Designing a minibinder for a Parcubacteria four-helix bundle protein

The site on this four-helix bundle protein from the Parcubacteria group mixes nonpolar side chains with charged ones, most of them positive. A binder must cover the greasy surface without stranding a charge away from water or a partner. All structures and effects on binding here come from computation, not experiment.

Target: MVETKRKILNFTDLIAYKSSHSLVLKVYEFSKKFPADERFALTNQIRRAAISITSNIAEGFSRQTSNDKSHFYCMAKGSLTELESQLLISKDLGYLNITDHSSLGDLLKDTARLISGLIRSANNR

Starting binder, 63 residues: LLKKFDFSGSEEEIWEKFEKFVKENFPDIYEDNKDLFDFAEYYDSPEDKKFYAKQLYKQLFEQ

Computed backbone of the complex, before any changes:
């Protein structure tokens, strides 16, 4: 019987984390163009919501019990929904053009699907 | 990368074909990332498994 090697040793190995990390970087890139008077308002909130996605994935990975893991992965999905709302507001205010909003939206959808896999993995152990 | 995987075809078969492709053509990559391949069980539908396979392919082969 051949034992398989385990290669998921850190949260950075998770595809969900890599996708959410890319989302954070794009949120920072696009929010640089936001008006300066949003610096401590919408710009700050969008960046906090994006970072919370990656932070909650990392926290869920480190937790031991199924309930703790599921809690943090669900929080990551909640932060992603918060970000989705803020990106829609950013588009409607004219801070994001339709193409950039659609591009971020596609990455959001992919990240949500990947996080759903994490939640299922936590619920099954 | 001289060998490429073709994601066209039946969604019901894509995951098995993809896993076999990597195992046969890139055995070291397959064994080094076995946990990531096993993680596909949490993507139940054929559509979700195809989605996951594309994400994994990108991570392993498209840097």

Each trial is compared with the baseline, the best design so far. Substitutions are always in the binder.

Problem 1. Binder N33 in helix 2 grazes target K7, and L56 in helix 3 rests on target I15. What does N33H+L56D do?

Solution. Predicted binding is far weaker, with no reliable placement of the binder. A charge beside nonpolar I15 is a plausible cause, though neither substitution is tested alone.

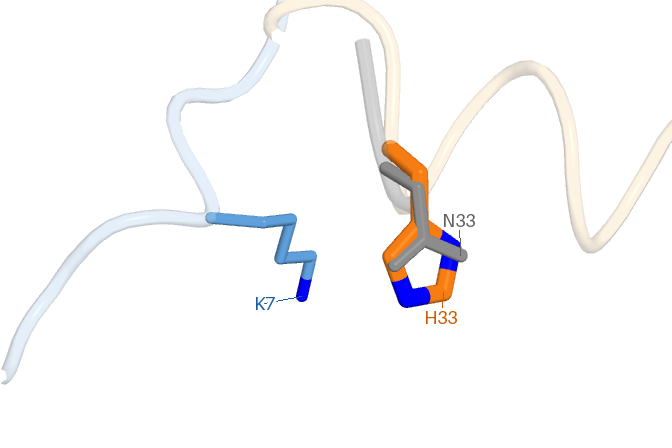
N33H near target K7, overlaid on the earlier pose, with the old side chain gray, the new one orange and target residues blue. The close-ups each come from a single predicted structure, whose polar contacts are dashed; the text counts only contacts that most of the models share.

Problem 2. In helix 2, binder E31 brushes target K5. Binder D35 forms a salt bridge with target R6 and hydrogen bonds to the backbone of K7 and I8. How does E31Q+D35E fare?

Solution. Predicted binding is essentially unchanged, so the baseline stays. Q31 skims R6, while E35 keeps the I8 backbone bond but lacks the other bond and the salt bridge. Those two links appear dispensable.

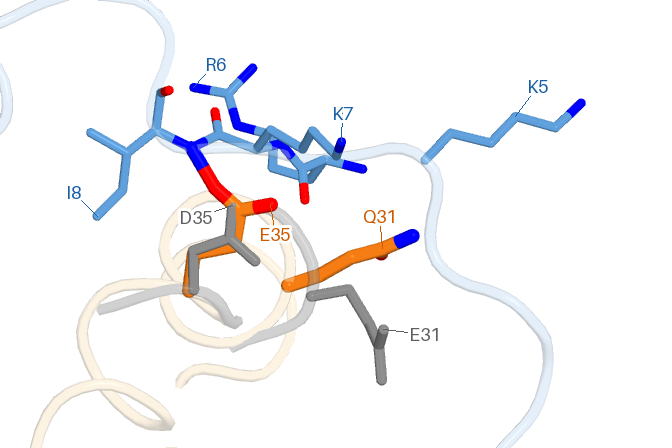
E31Q+D35E with target K5, R6, K7 and I8.

Problem 3. In helix 3, binder F51 lies against target D110, R113 and L114, and binder Y52 against target I15. What follows from F51N+Y52S?

Solution. The variant severely underperforms in silico and has no trustworthy pose. Two small polar side chains probably leave L114 and I15 poorly covered.

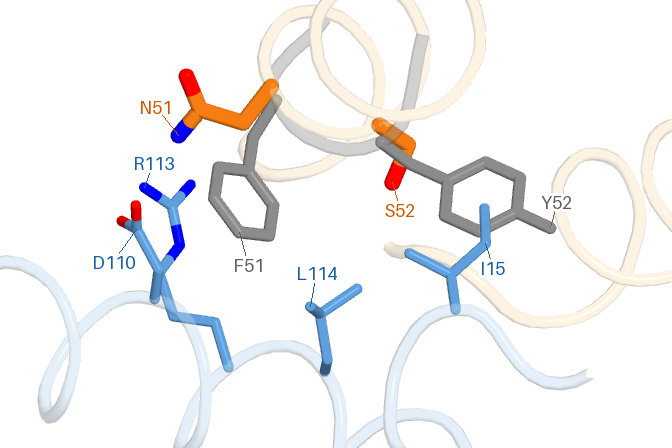
F51N+Y52S overlaid on the earlier pose, with target I15, D110, R113 and L114.

Problem 4. Binder F51 still meets target D110, R113 and L114. What about F51M?

Solution. The modelled interaction gets stronger, and F51M enters the baseline. M51 contacts R113 and L114, and binder E47 gains a backbone hydrogen bond to R113. Flexible methionine may let the helices settle together while preserving nonpolar cover.

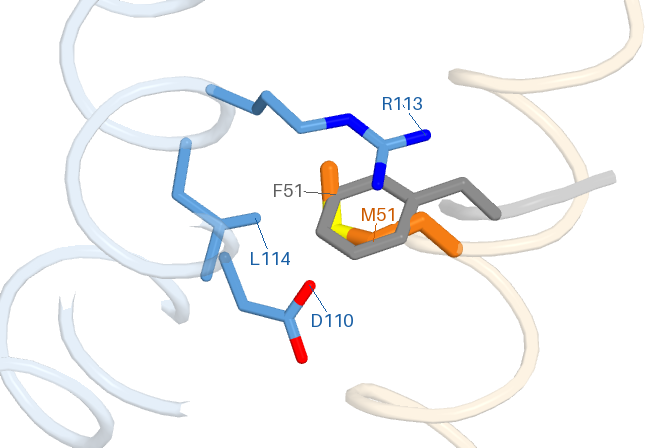
F51M with target D110, R113 and L114.

Problem 5. Binder L36 in helix 2 leans on target I8. What does L36Q do?

Solution. Computed binding holds level, and L36 stays. Q36 still touches I8 and adds a hydrogen bond to the backbone of target D13, perhaps offsetting the cost of a more polar side chain.

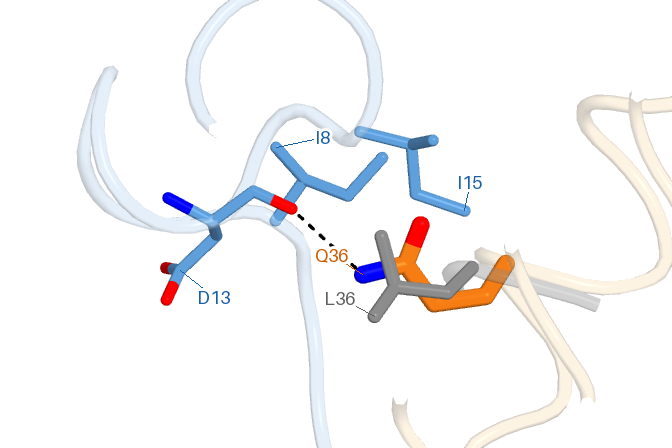
L36Q with target I8, D13 and I15.

Problem 6. Binder E31 and D32 graze target R6. Binder Q55 in helix 3 contacts target I15 and L114 and hydrogen bonds to D110. How does E31M+D32E+Q55N compare?

Solution. Predicted binding hardly moves, and the baseline stands. M31 reaches target V2 and T4, E32 skims K5 and K7, and the shorter N55 only brushes its former partners. Gains and losses may cancel.

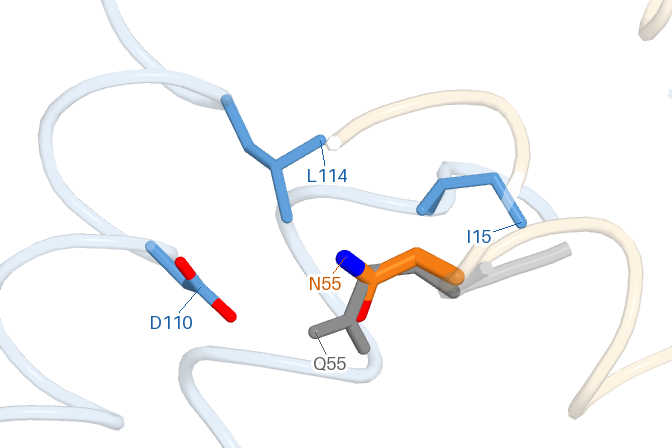
Q55N with target I15, D110 and L114.

Problem 7. Binder L36 touches target I8, and Q59 in helix 3 touches target I15 and K18. What comes of L36E+Q59E?

Solution. The pair is predicted to impair binding and is dropped. E36 contacts K7 and I8. E59 forms a salt bridge with K18 but leaves I15, and binder Y52 loses target L114. Reduced nonpolar contact, or a charge beside I8, may outweigh the new bridge.

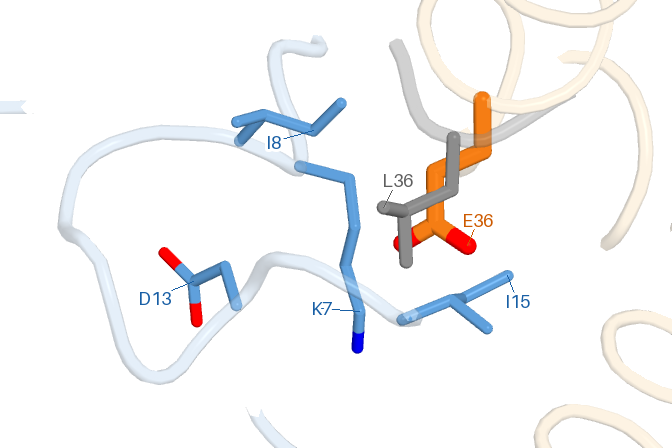
L36E with target K7, I8, D13 and I15.

Problem 8. Binder D32 grazes target R6, and L36 meets target I8. Binder Y43, in a loop, covers target L114 and G117 and hydrogen bonds to the L114 backbone. What does D32Y+L36F+Y43W do?

Solution. The modelled interaction gets much weaker, and the binder's position becomes uncertain. Three larger rings may crowd the interface, but none can be singled out.

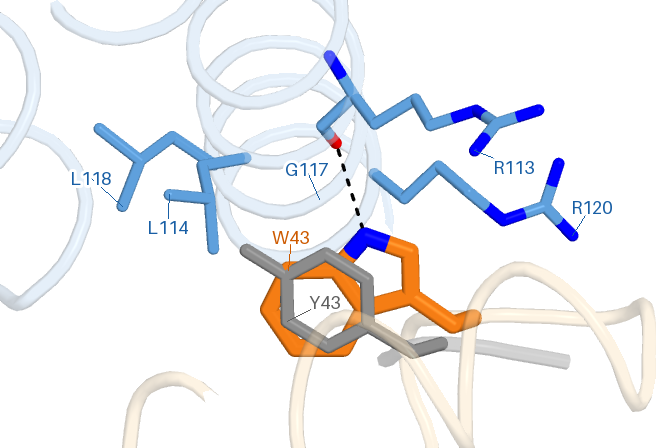
Y43W with target R113, L114, G117, L118 and R120.

Problem 9. Binder Y42 in helix 2 lies along target G117, R120 and S121, with a backbone hydrogen bond to R120. Binder Q59 contacts target I15 and K18. How does Y42F+Q59D fare?

Solution. Predicted binding is stronger, and both substitutions join the baseline. F42 retains the old contacts and also reaches N124, suggesting that the hydroxyl is unnecessary. D59 forms a salt bridge with K18 and, unlike E59 earlier, stays against I15. Either change could carry the gain.

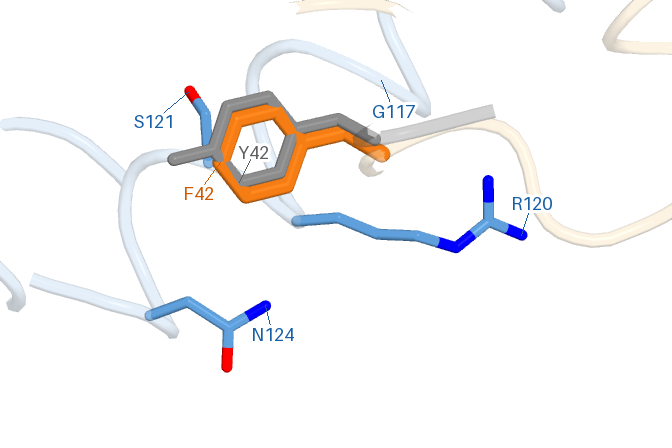
Y42F with target G117, R120, S121 and N124.

Problem 10. Binder Y43 covers target L114 and G117, and its loop neighbor D44 forms a salt bridge with target R120. Binder Q55 meets target I15, L114 and D110. What follows from Y43F+D44E+Q55L?

Solution. This variant outperforms the baseline in silico and replaces it. F43 and L55 give up hydrogen bonds, to the L114 backbone and D110 respectively, but keep their nonpolar contacts. The longer E44 lies against R120 while retaining the bridge, and binder F39 gains contact with G117. Better hydrophobic cover and a closer fit to R120 are likely reasons, though their shares are unknown.

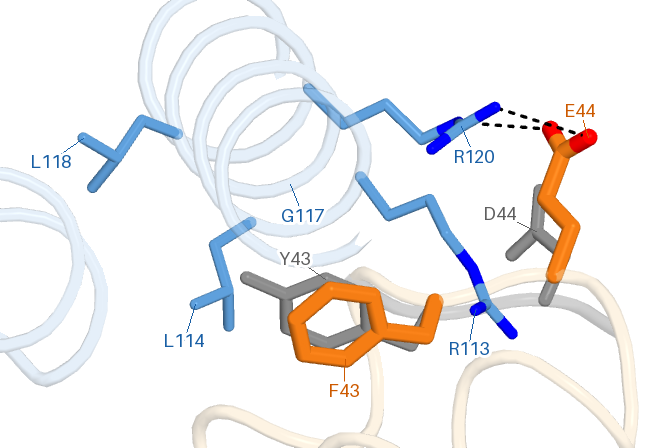
Y43F+D44E with target R113, L114, G117, L118 and R120.

Problem 11. Binder D35 touches target R6, K7 and I8, hydrogen bonding to the backbone of the last two. What does D35W do?

Solution. The computed effect is about neutral, so D35 remains. W35 moves onto target L9 and L14, while binder L36 loses K7 and I8. New nonpolar contact seems to compensate for the lost hold on the loop.

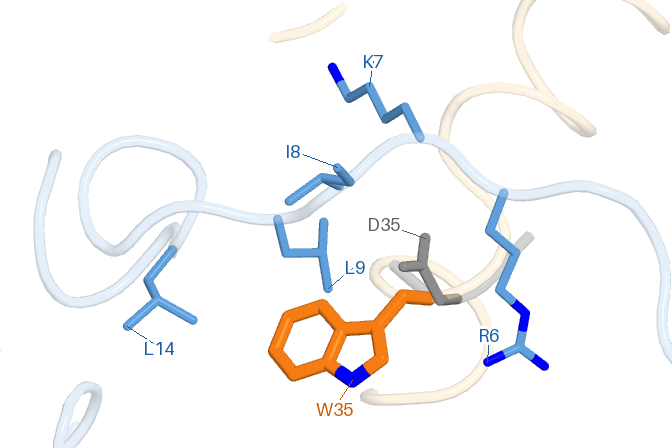
D35W with target R6, K7, I8, L9 and L14.

Problem 12. Binder L36 contacts target K7 and I8, and F39 in helix 2 sits against target G117, L118 and S121. How does L36F+F39Y compare?

Solution. The pair is computed to be strongly unfavorable. F36 meets R6, I8 and D13, while Y39 hydrogen bonds to the L118 backbone but leaves G117 and S121. Target R6 acquires new polar partners, and binder D59 loses its packing with K18. Added bulk probably shifts the binder out of its fit.

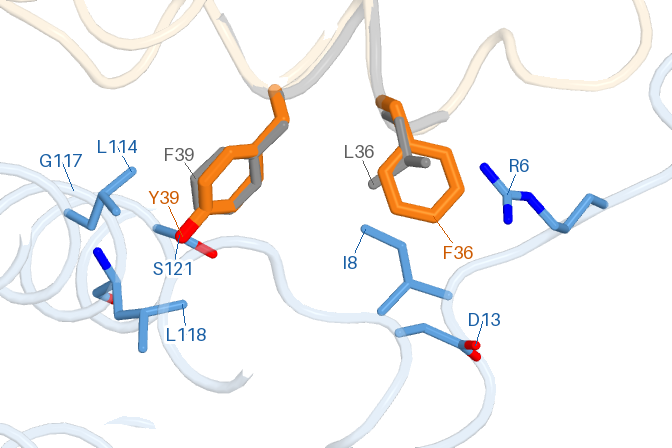
L36F+F39Y with target R6, I8, D13, L114, G117, L118 and S121.

Problem 13. Binder E44 lies against target R120 in a salt bridge. What about E44Y?

Solution. Predicted binding is far weaker, and no dependable pose emerges. Tyrosine cannot form the salt bridge, so this lone substitution suggests that the charge pair matters, although the ring's bulk may also hurt.

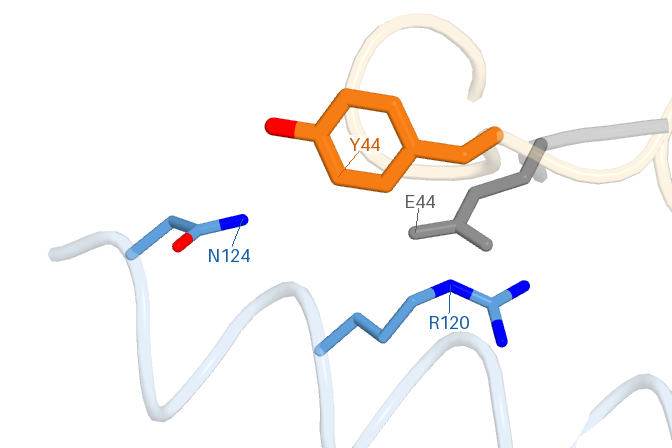
E44Y with target R120 and N124.

Problem 14. Binder L36 touches target K7 and I8, and M51 touches target D110, R113 and L114. What comes of L36T+M51P?

Solution. The modelled interaction gets far weaker, leaving the binding pose in doubt. Proline probably disrupts helix 3, and the shorter threonine may also contribute.

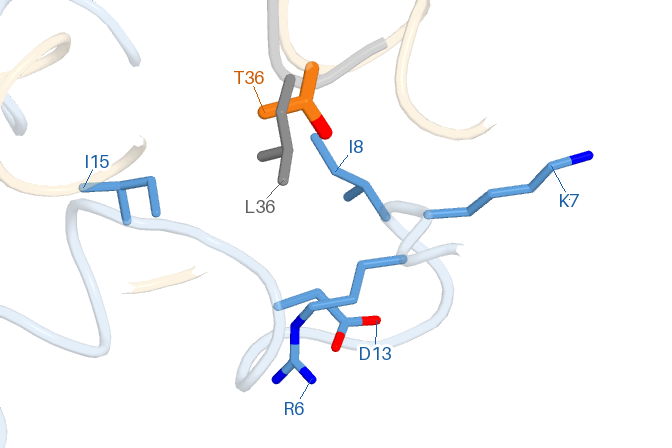
L36T with target R6, K7, I8, D13 and I15.

Problem 15. Binder D35 holds the target loop from R6 to I8, and F39 meets target G117, L118 and S121. What does D35V+F39H do?

Solution. Predicted binding stays about the same, as does the baseline. V35 touches L9, H39 keeps only L118, and binder L56 gains target I15, while L36 leaves the loop. The contacts do not readily explain why these losses cost so little.

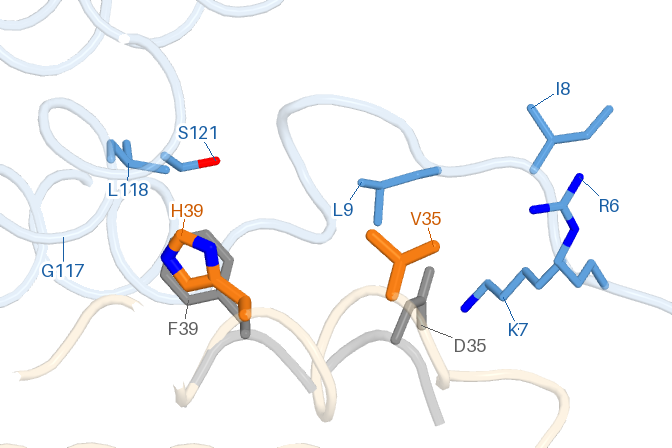
D35V+F39H with target R6, K7, I8, L9, G117, L118 and S121.

Problem 16. Binder L36 rests on target K7 and I8, and F43 on target L114 and G117. How does L36M+F43W fare?

Solution. The variant underperforms in silico and is set aside. M36 additionally reaches I15, and W43 adds a hydrogen bond to the R113 backbone, but binder F39 loses G117 and Y52 loses L114. Tryptophan may push its neighbors away, consistent with trial 8, though it is never tested alone.

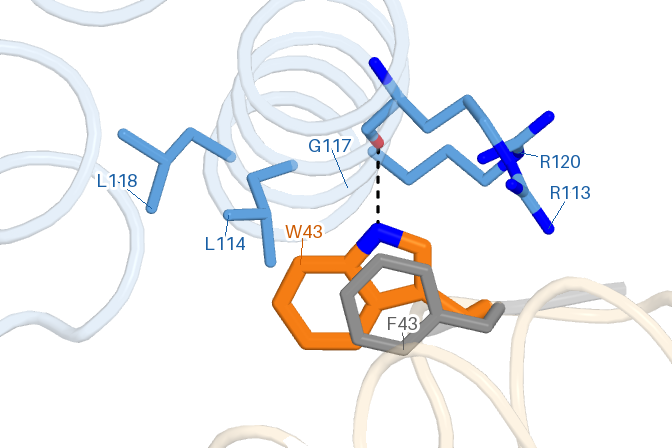
F43W with target R113, L114, G117, L118 and R120.

The best design is the baseline from trial 10, carrying Y42F+Y43F+D44E+F51M+Q55L+Q59D. Its predicted binding is far stronger than the starting binder's, and its interface is modelled with confidence.

Final binder: LLKKFDFSGSEEEIWEKFEKFVKENFPDIYEDNKDLFDFAEFFESPEDKKMYAKLLYKDLFEQ

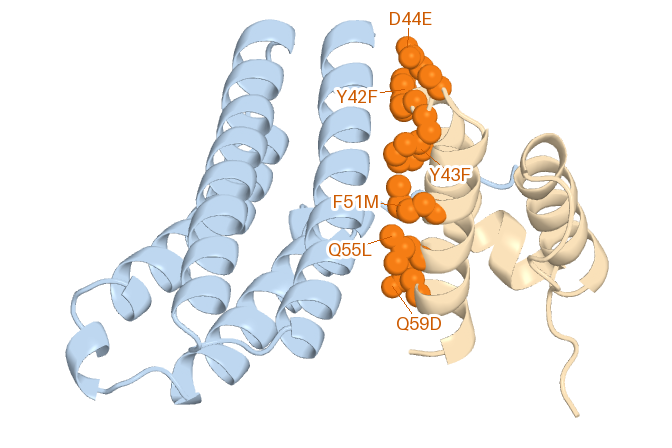
The final complex, with the target pale blue, the binder pale orange and side chains that differ from the start as orange spheres.

The predictions favor a snug hydrophobic center bordered by acidic side chains. Binder F39, F42 and F43 cover the target helix around G117, while M51, Y52 and L55 cover target L114 and I15. Binder E44, D48 and D59 pair with target R120, R113 and K18, respectively, with the clearest evidence for an acid at 44. Near the target's K7 and I8 loop there is more freedom: binder position 35 accepts varied side chains, and 36 accepts leucine or glutamine.

The predictions disfavor tyrosine at binder position 44. Less certainly, because these changes come in combinations, they argue against extra bulk at 36, 39 and 43, small polar residues at 51 and 52, proline at 51, and acids at 36 or 56. An added hydrogen bond or salt bridge is not expected to help if it comes at the cost of the central packing.